A surface that mixes nonpolar side chains, loop backbone and charges of both signs poses a problem of compensation: a binder must replace the water it displaces with suitable contacts. Such a surface, on a diguanylate cyclase from Pseudomonas, was the target of a 67-residue helical minibinder. All structures and binding effects described here were computed, and none was measured.

Target sequence: MALLMLDIDRFKLINDNWGHSTGDEVLKHLATLCSALVRPQDLMARYGGEEFCVLMPGIGIEQASVMAETLRAAVAQSVCLPNPQTMLSTAPSPEVRLTISIGVAELLQDDCHSLEELVARADRRLYAAKQNGRNQVVADDALVAMRQT

Starting binder: MKTQSEKEEVKAKLEAFAAIINKGVDGEPLSAEEKLELFKEYGFELYKAAIENGYTDEEIKEIFERN

Co-folded model of the target and the binder:
């Protein structure tokens, strides 16, 4: 059982430049795009303000990492077309382009004993993905450990 | 050591859980938040019990796909 933790890169910048109504449309765009790419039995849920999780029953770390990279690439290639009537008049563009960072954890390989432990492992790897330059997947603690020194 | 009866019982529970996740209750689909709560309360331990009874990730994946 694998878990992906996803976060929108530089979401504050999107809200500041396009406004919060556009930020909400970007969250919906992400949810719609990613939900269309995961399996029907996968669970995609909003976990926080700009964070999403994907729970993948019966999927190991290797297949979960392939899915995470698929989601990352699809988001990076996508364009959000928000309602022009609700965006700031000073918005830089009628279109919003975005990336996500993803942390991946797996129940057995990462020796997790609860959903909370699985989430905490994926969240630490998500933080490492952001620290490594964003727009990337981290599924291994080697980069996380280096960042903590 | 697990018996064949214990293995069959865990499979039946996992199939019932998968059907709830995929199809909902009484024809009403669950929200993503409700599904996450069910995984927290029941699904995680049931998944671990399936692994302990010798089910592979591929067998569990097939259970979720078929139900």
């Amino acid at each position: 059982m694998a878990l992906l933790m996803l976060d929108i890169d530089r979401f504050k910048l999107i809200n500041d430049n396009w406004g919060h109504s556009t930020g909400d449309e970007v969250l919906k765009h992400l949810a719609t795009l990613c939900s269309a790419l995961v399996r029907p039995q996968d669970l995609m849920a909003r976990y926080g303000g700009e964070e999403f999780c994907v729970l993948m029953p019966g999927i190991g770390i290797e297949q979960a990492s392939v899915m995470a990279e698929t989601l990352r690439a699809a988001v990076a290639q996508s364009v959000c077309l928000p309602n022009p009537q609700t965006m700031l008049s000073t918005a830089p563009s009628p279109e919003v382009r975005l990336t996500i960072s993803i942390g991946v954890a797996e129940l057995l390989q990462d020796d997790c004993h609860s959903l909370e432990e699985l989430v905490a492992r994926a969240d630490r790897r998500l933080y490492a993905a952001k620290q490594n330059g964003r727009n990337q997947v981290v599924a291994d603690d080697a980069l996380v450990a280096m960042r903590q020194t | 050591m697990k018996t064949q009866s214990e293995k069959e019982e865990v499979k039946a529970k996992l199939e019932a859980f998968a059907a709830i996740i995929n199809k909902g209750v009484d024809g009403e689909p669950l929200s993503a938040e409700e599904k996450l709560e069910l995984f927290k309360e029941y699904g995680f331990e049931l998944y671990k019990a399936a692994i302990e009874n010798g089910y592979t990730d591929e067998e569990i994946k097939e259970i979720f796909e078929r139900n």

Each design was built from the current lead, initially the starting binder, and compared with it. Substitutions always refer to the binder.

## Design 1: Y47D

Binder Y47, in helix 2, hydrogen-bonded to the backbone of target M1 and G58 and lay against both, along with P57 and L107. Introduced into the binder, Y47D gave a severely compromised predicted affinity. No reliable pose emerged. Aspartate probably lacked the reach and broad ring of tyrosine, and offered a charge to backbone and nonpolar groups.

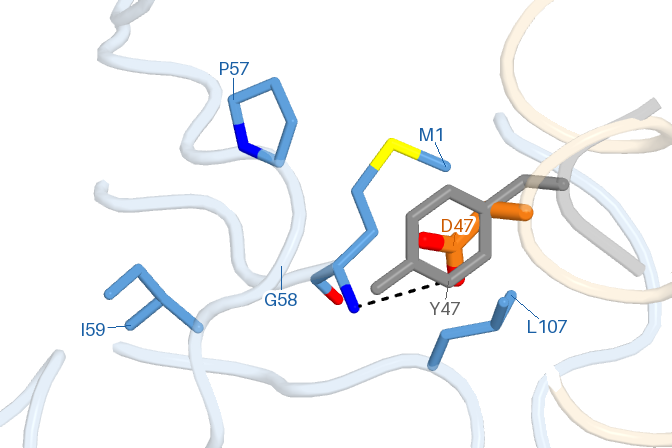
Y47D beside target M1, P57, G58 and L107, with the old side chain gray, the new one orange and target residues blue. These views use one predicted model apiece and draw its polar contacts as dashes; a bond that most other predictions lack is treated as absent in the text.

## Design 2: F44L

Binder F44, a helical turn earlier, contacted target M1, L107, S114 and L115. When the binder took on F44L, its predicted engagement was impaired. Its placement became uncertain. Since leucine is also hydrophobic, shape seemed to matter here as well as nonpolar character.

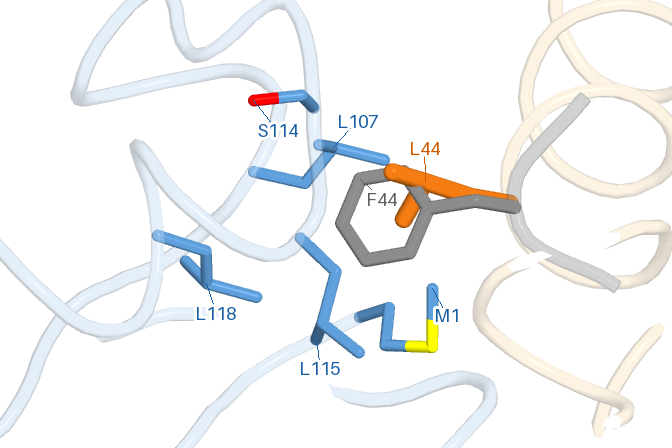
F44L among target M1, L107, S114 and L115.

## Design 3: I60K

Binder I60, in helix 3, only grazed target G58. I60K made for a far poorer predicted binder than the current lead, with no dependable pose. So slight a contact did not explain the loss; lysine may have disturbed the packing of the binder's own helices.

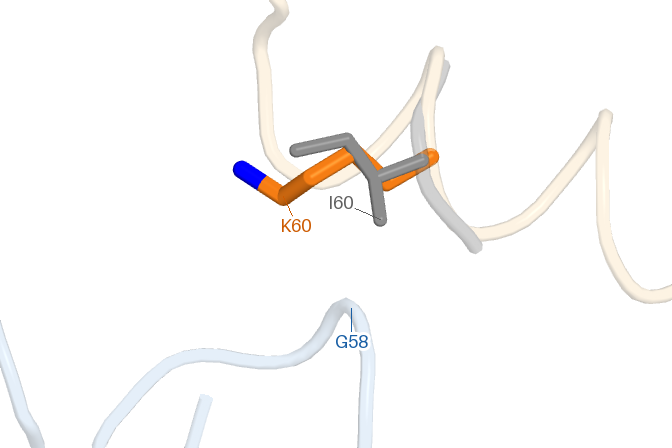
I60K near target G58.

## Design 4: E45M/F64L

Binder E45 brushed target H113, while F64, in helix 3, rested against target Q41 and P57. When E45M/F64L was applied, computed binding fell sharply, and the complex could not be placed reliably. Aromatic rings stack well on proline, so losing F64 was a plausible cause, though E45M could have contributed.

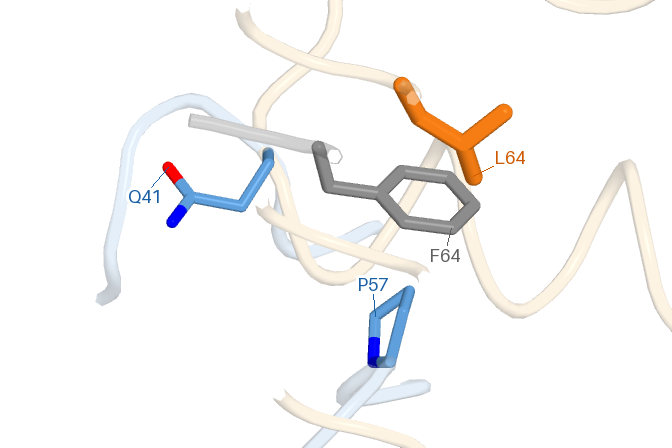
F64L, overlaid on the earlier design's pose, beside target Q41 and P57.

## Design 5: F44V

This substitution exchanged the ring touching target M1, L107, S114 and L115 for a small branched group. With F44V, the modelled association seemed to improve, and this design became the current lead.

V44 kept all those partners except M1. Elsewhere, binder K40 gained a salt bridge to target E116, binder L36 reached the target's Y47, and the binder's Y47 lost touch with target L107. Valine branches closer to the backbone than leucine or phenylalanine, and this compact shape may have let helix 2 settle more favorably.

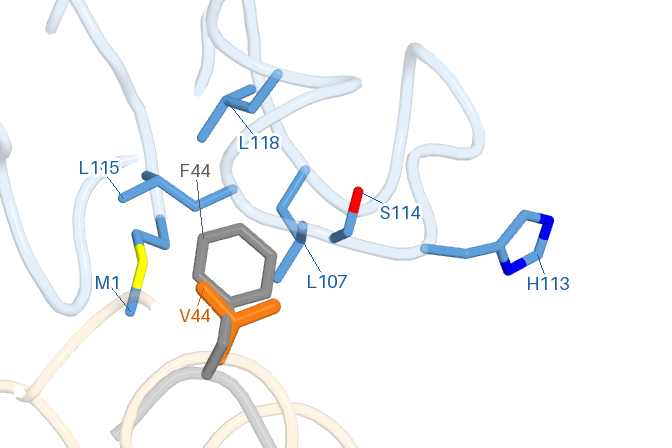
F44V among target M1, L107, S114 and L115.

## Design 6: F39A/F64L

Binder F39, in helix 2, covered target M1, L55 and P57, and F64 met target Q41 and P57. Introduced together, F39A/F64L greatly compromised the predicted affinity. No trustworthy arrangement remained. Removing both rings probably left the proline and its neighbors poorly covered, but their shares of the loss were inseparable.

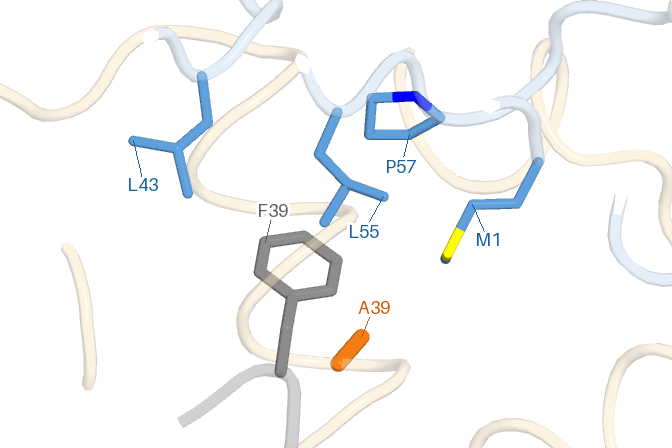
F39A, overlaid on the earlier design's pose, with target M1, L43, L55 and P57.

## Design 7: Y47L/I51L

Binder Y47 contacted target M1, P57 and G58, including two backbone groups, and I51 leaned on target L108. Once the binder took on Y47L/I51L, its expected engagement was badly impaired. The pose was unresolved. Leucine's side chain cannot form hydrogen bonds, which suggested position 47 as the cause, although the altered branching at 51 was not tested alone.

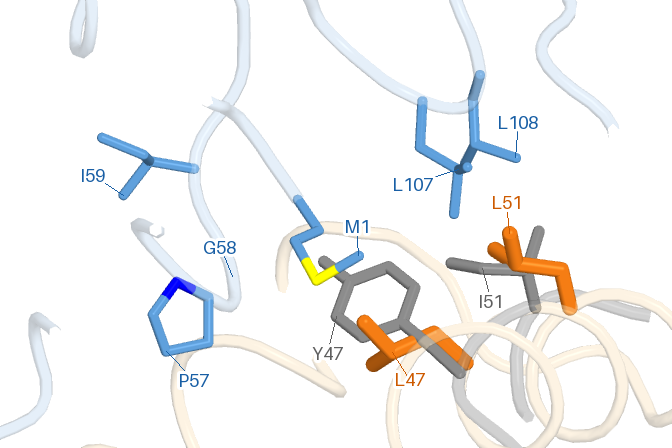
Y47L/I51L near target M1, P57, G58, L107 and L108.

## Design 8: V44S

Binder V44 nestled against target L107, S114 and L115. V44S yielded a much poorer predicted binder than the current lead, with no settled position on the target. A small hydroxyl-bearing side chain was presumably a poor partner for two leucines.

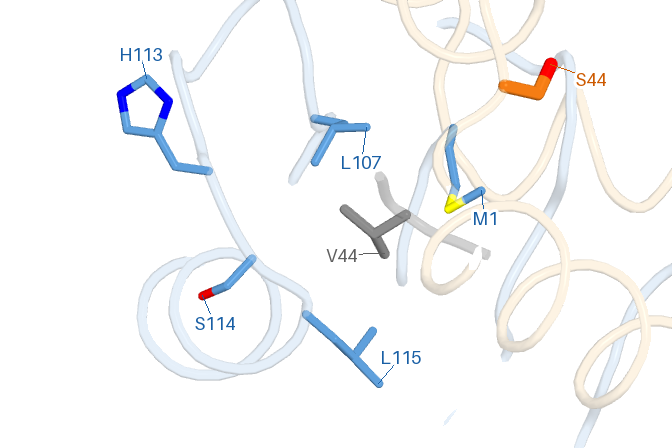
V44S, overlaid on the earlier design's pose, with target L107, S114 and L115.

## Design 9: V44A

Alanine was the next replacement for the valine touching target L107, S114 and L115. When V44A was applied, computed binding dropped steeply, again without a reliable pose. Polarity alone therefore seemed insufficient to explain the serine result: valine's two methyl groups probably filled space that both smaller residues left empty.

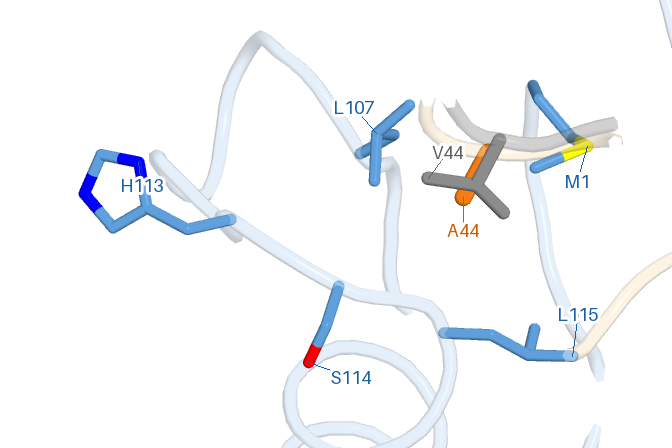
V44A beside target L107, S114 and L115.

## Design 10: F39L/K61L

Binder F39 lay over target M1, L55 and P57; K61, in helix 3, touched target G58 and sat near the like-charged R39. With F39L/K61L, the modelled association deteriorated greatly, and no convincing complex formed. Any relief of repulsion was apparently outweighed by losing the ring, the lysine's own contribution, or both.

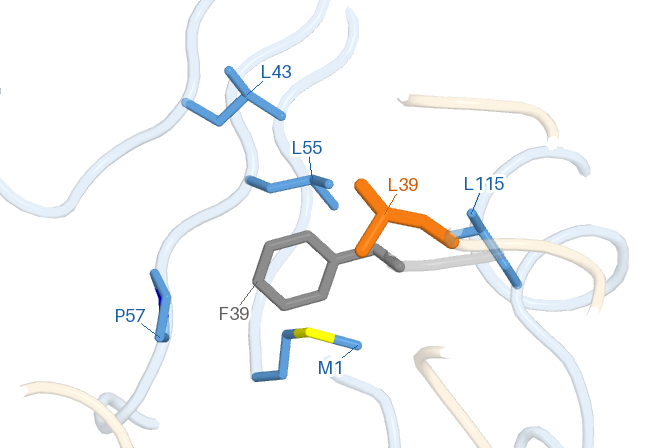
F39L with target M1, L43, L55 and P57.

## Design 11: Y47Q/K48T

Binder Y47 spanned target M1, P57 and G58, while K48 touched target L107 and hydrogen-bonded to the backbone of C112. Introduced into the binder, Y47Q/K48T compromised the predicted affinity.

Here a pose survived. Q47 retained only target M1, T48 scarcely reached L107, and the backbone hydrogen bonds from both positions disappeared. New contacts from binder V44 to target M1 and binder I60 to target G58 apparently did not compensate. Polar groups probably needed the right reach to be useful.

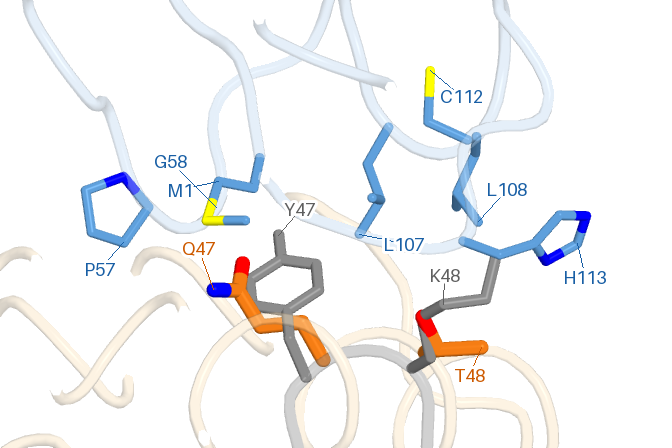
Y47Q/K48T near target M1, P57, G58, L107 and C112.

## Design 12: Y47I/D57L

Binder Y47 hydrogen-bonded to the backbone of target M1 and G58, and D57, in helix 3, sat near the like-charged target E106. When the binder took on Y47I/D57L, predicted engagement was heavily impaired. The docking was indeterminate. Losing the tyrosine may have masked any benefit of removing the charge.

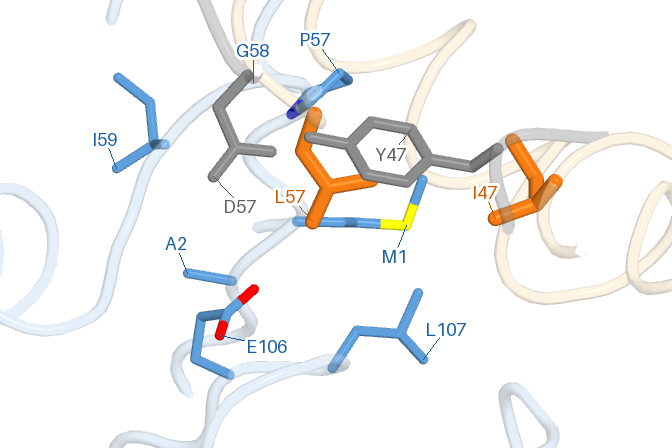
Y47I/D57L, overlaid on the earlier design's pose, with target M1, P57, G58 and E106.

## Design 13: L36T/Y47G

Binder L36, in helix 2, touched target L43, Y47, C53 and L115, while the binder's Y47 covered target M1, P57 and G58. L36T/Y47G produced a far poorer predicted binder than the current lead, lacking a credible pose. Both substitutions removed nonpolar surface, and glycine may also have loosened the helix.

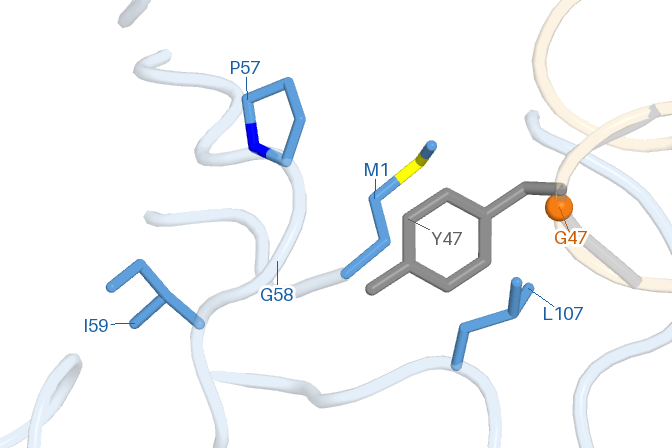
Y47G, overlaid on the earlier design's pose, with target M1, P57 and G58.

## Design 14: N67M

N67, the binder's last residue, had no persistent contact with the target. When N67M was applied, computed binding went up, and this design became the current lead. M67 had no lasting partner on the target either, so the contacts left the gain unexplained.

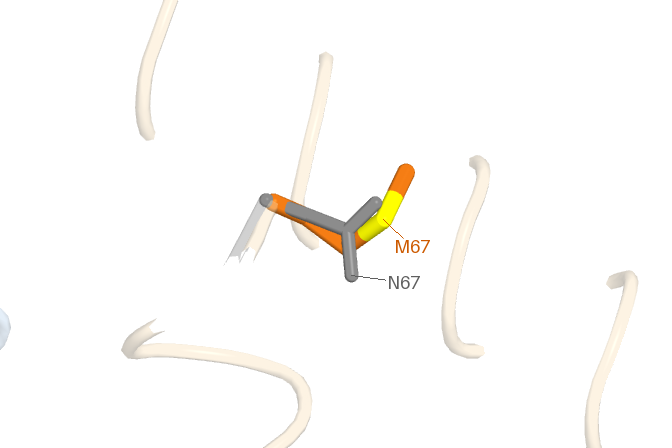
N67M, with no target residue close enough to be drawn.

## Design 15: V44S

Serine again replaced the valine lying against target L107, S114 and L115, now in the presence of binder M67. With V44S, the modelled association deteriorated sharply and the pose was uncertain. The repeat supported a need for nonpolar bulk here.

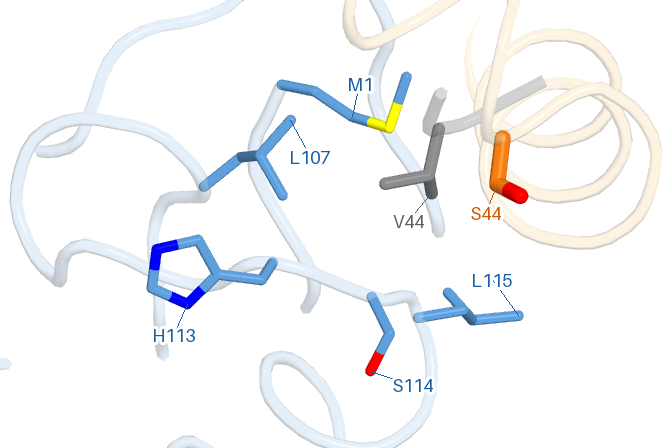
V44S, overlaid on the earlier design's pose, beside target L107, S114 and L115.

## Design 16: E37A/D57Q

Binder E37, in helix 2, had no regular target partner; D57 touched target G58 and lay near the negative charge of E106. Introduced into the binder, E37A/D57Q gave a greatly improved predicted affinity, and both substitutions passed into the current lead.

Q57 hydrogen-bonded to the backbone of target M1 and contacted L108, while binder Y47 regained target L107. A37 remained without a steady contact. A longer, neutral amide plausibly exchanged repulsion for a hydrogen bond, but neither substitution was tested alone, and alanine might have helped by stabilizing its helix.

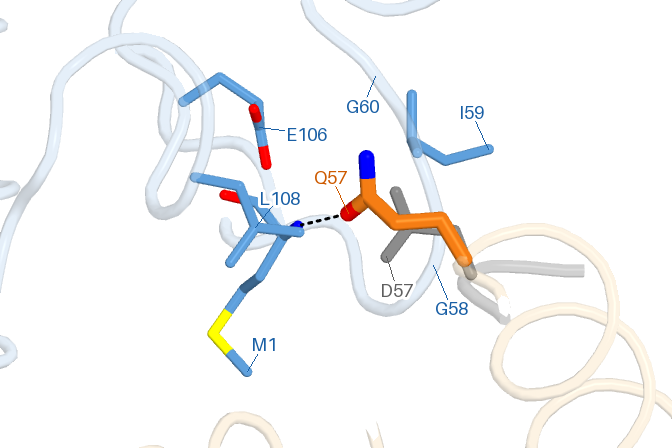
D57Q near target M1, G58, E106 and L108.

## Design 17: Y47K

Binder Y47 now touched target M1, P57, G58 and L107, with both backbone hydrogen bonds intact. When the binder took on Y47K, its expected engagement was severely impaired, leaving no well-defined pose. Lysine offered length and a hydrogen-bond donor, but probably could not replace a rigid, uncharged ring.

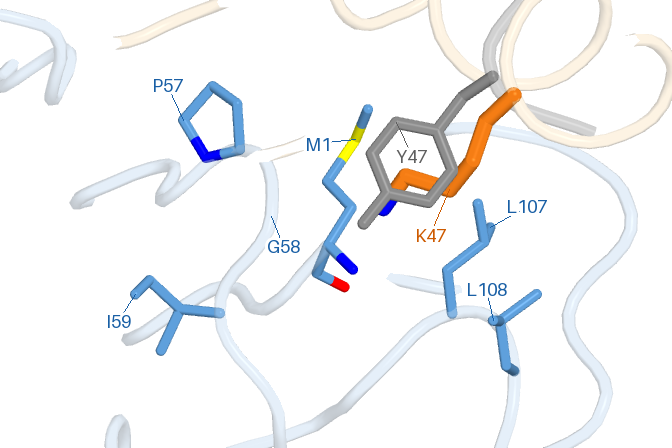
Y47K, overlaid on the earlier design's pose, with target M1, P57, G58 and L107.

## Design 18: F39L/E65Q

Binder F39 sat against target M1, L55 and P57, and E65, in helix 3, formed a salt bridge with target R39. F39L/E65Q gave a much poorer predicted binder than the current lead, one that could not be positioned with confidence. Lost aromatic surface, lost charge pairing, or both could have been responsible.

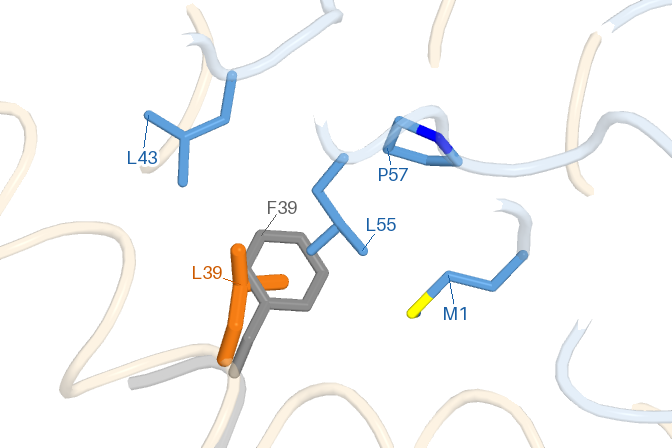
F39L beside target M1, L43, L55 and P57.

## What the target asked of a binder

Design 16 was the best overall, carrying E37A/F44V/D57Q/N67M. It was predicted to bind far better than the starting binder, through a confidently modelled interface.

Final binder: MKTQSEKEEVKAKLEAFAAIINKGVDGEPLSAEEKLALFKEYGVELYKAAIENGYTQEEIKEIFERM

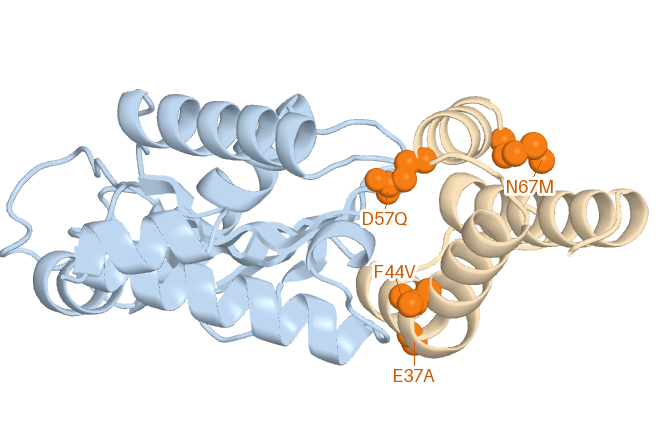
The whole final complex, with the target pale blue, the binder pale orange and side chains that differ from the start as orange spheres.

The predictions favored tyrosine at binder position 47, where one side chain both covered target P57 and hydrogen-bonded to the backbone of M1 and G58. At 44 they favored valine against target L107 and L115, with phenylalanine second best and leucine, alanine and serine disfavored. They also supported keeping binder F39 and F64 around target P57, although those rings were only ever changed alongside another residue. Binder L36 and I51 extended the nonpolar contact to target L43 and L108, respectively.

Among polar positions, the favored design placed neutral glutamine at binder 57 near target E106, paired binder K40 with target E116 and binder E65 with target R39, and directed binder K48 to the backbone of target C112. By these predictions, the things to avoid were replacing the tyrosine, shrinking or trading away the rings around the proline, underfilling position 44, putting lysine at 60 and, more tentatively, leaving an acid beside target E106.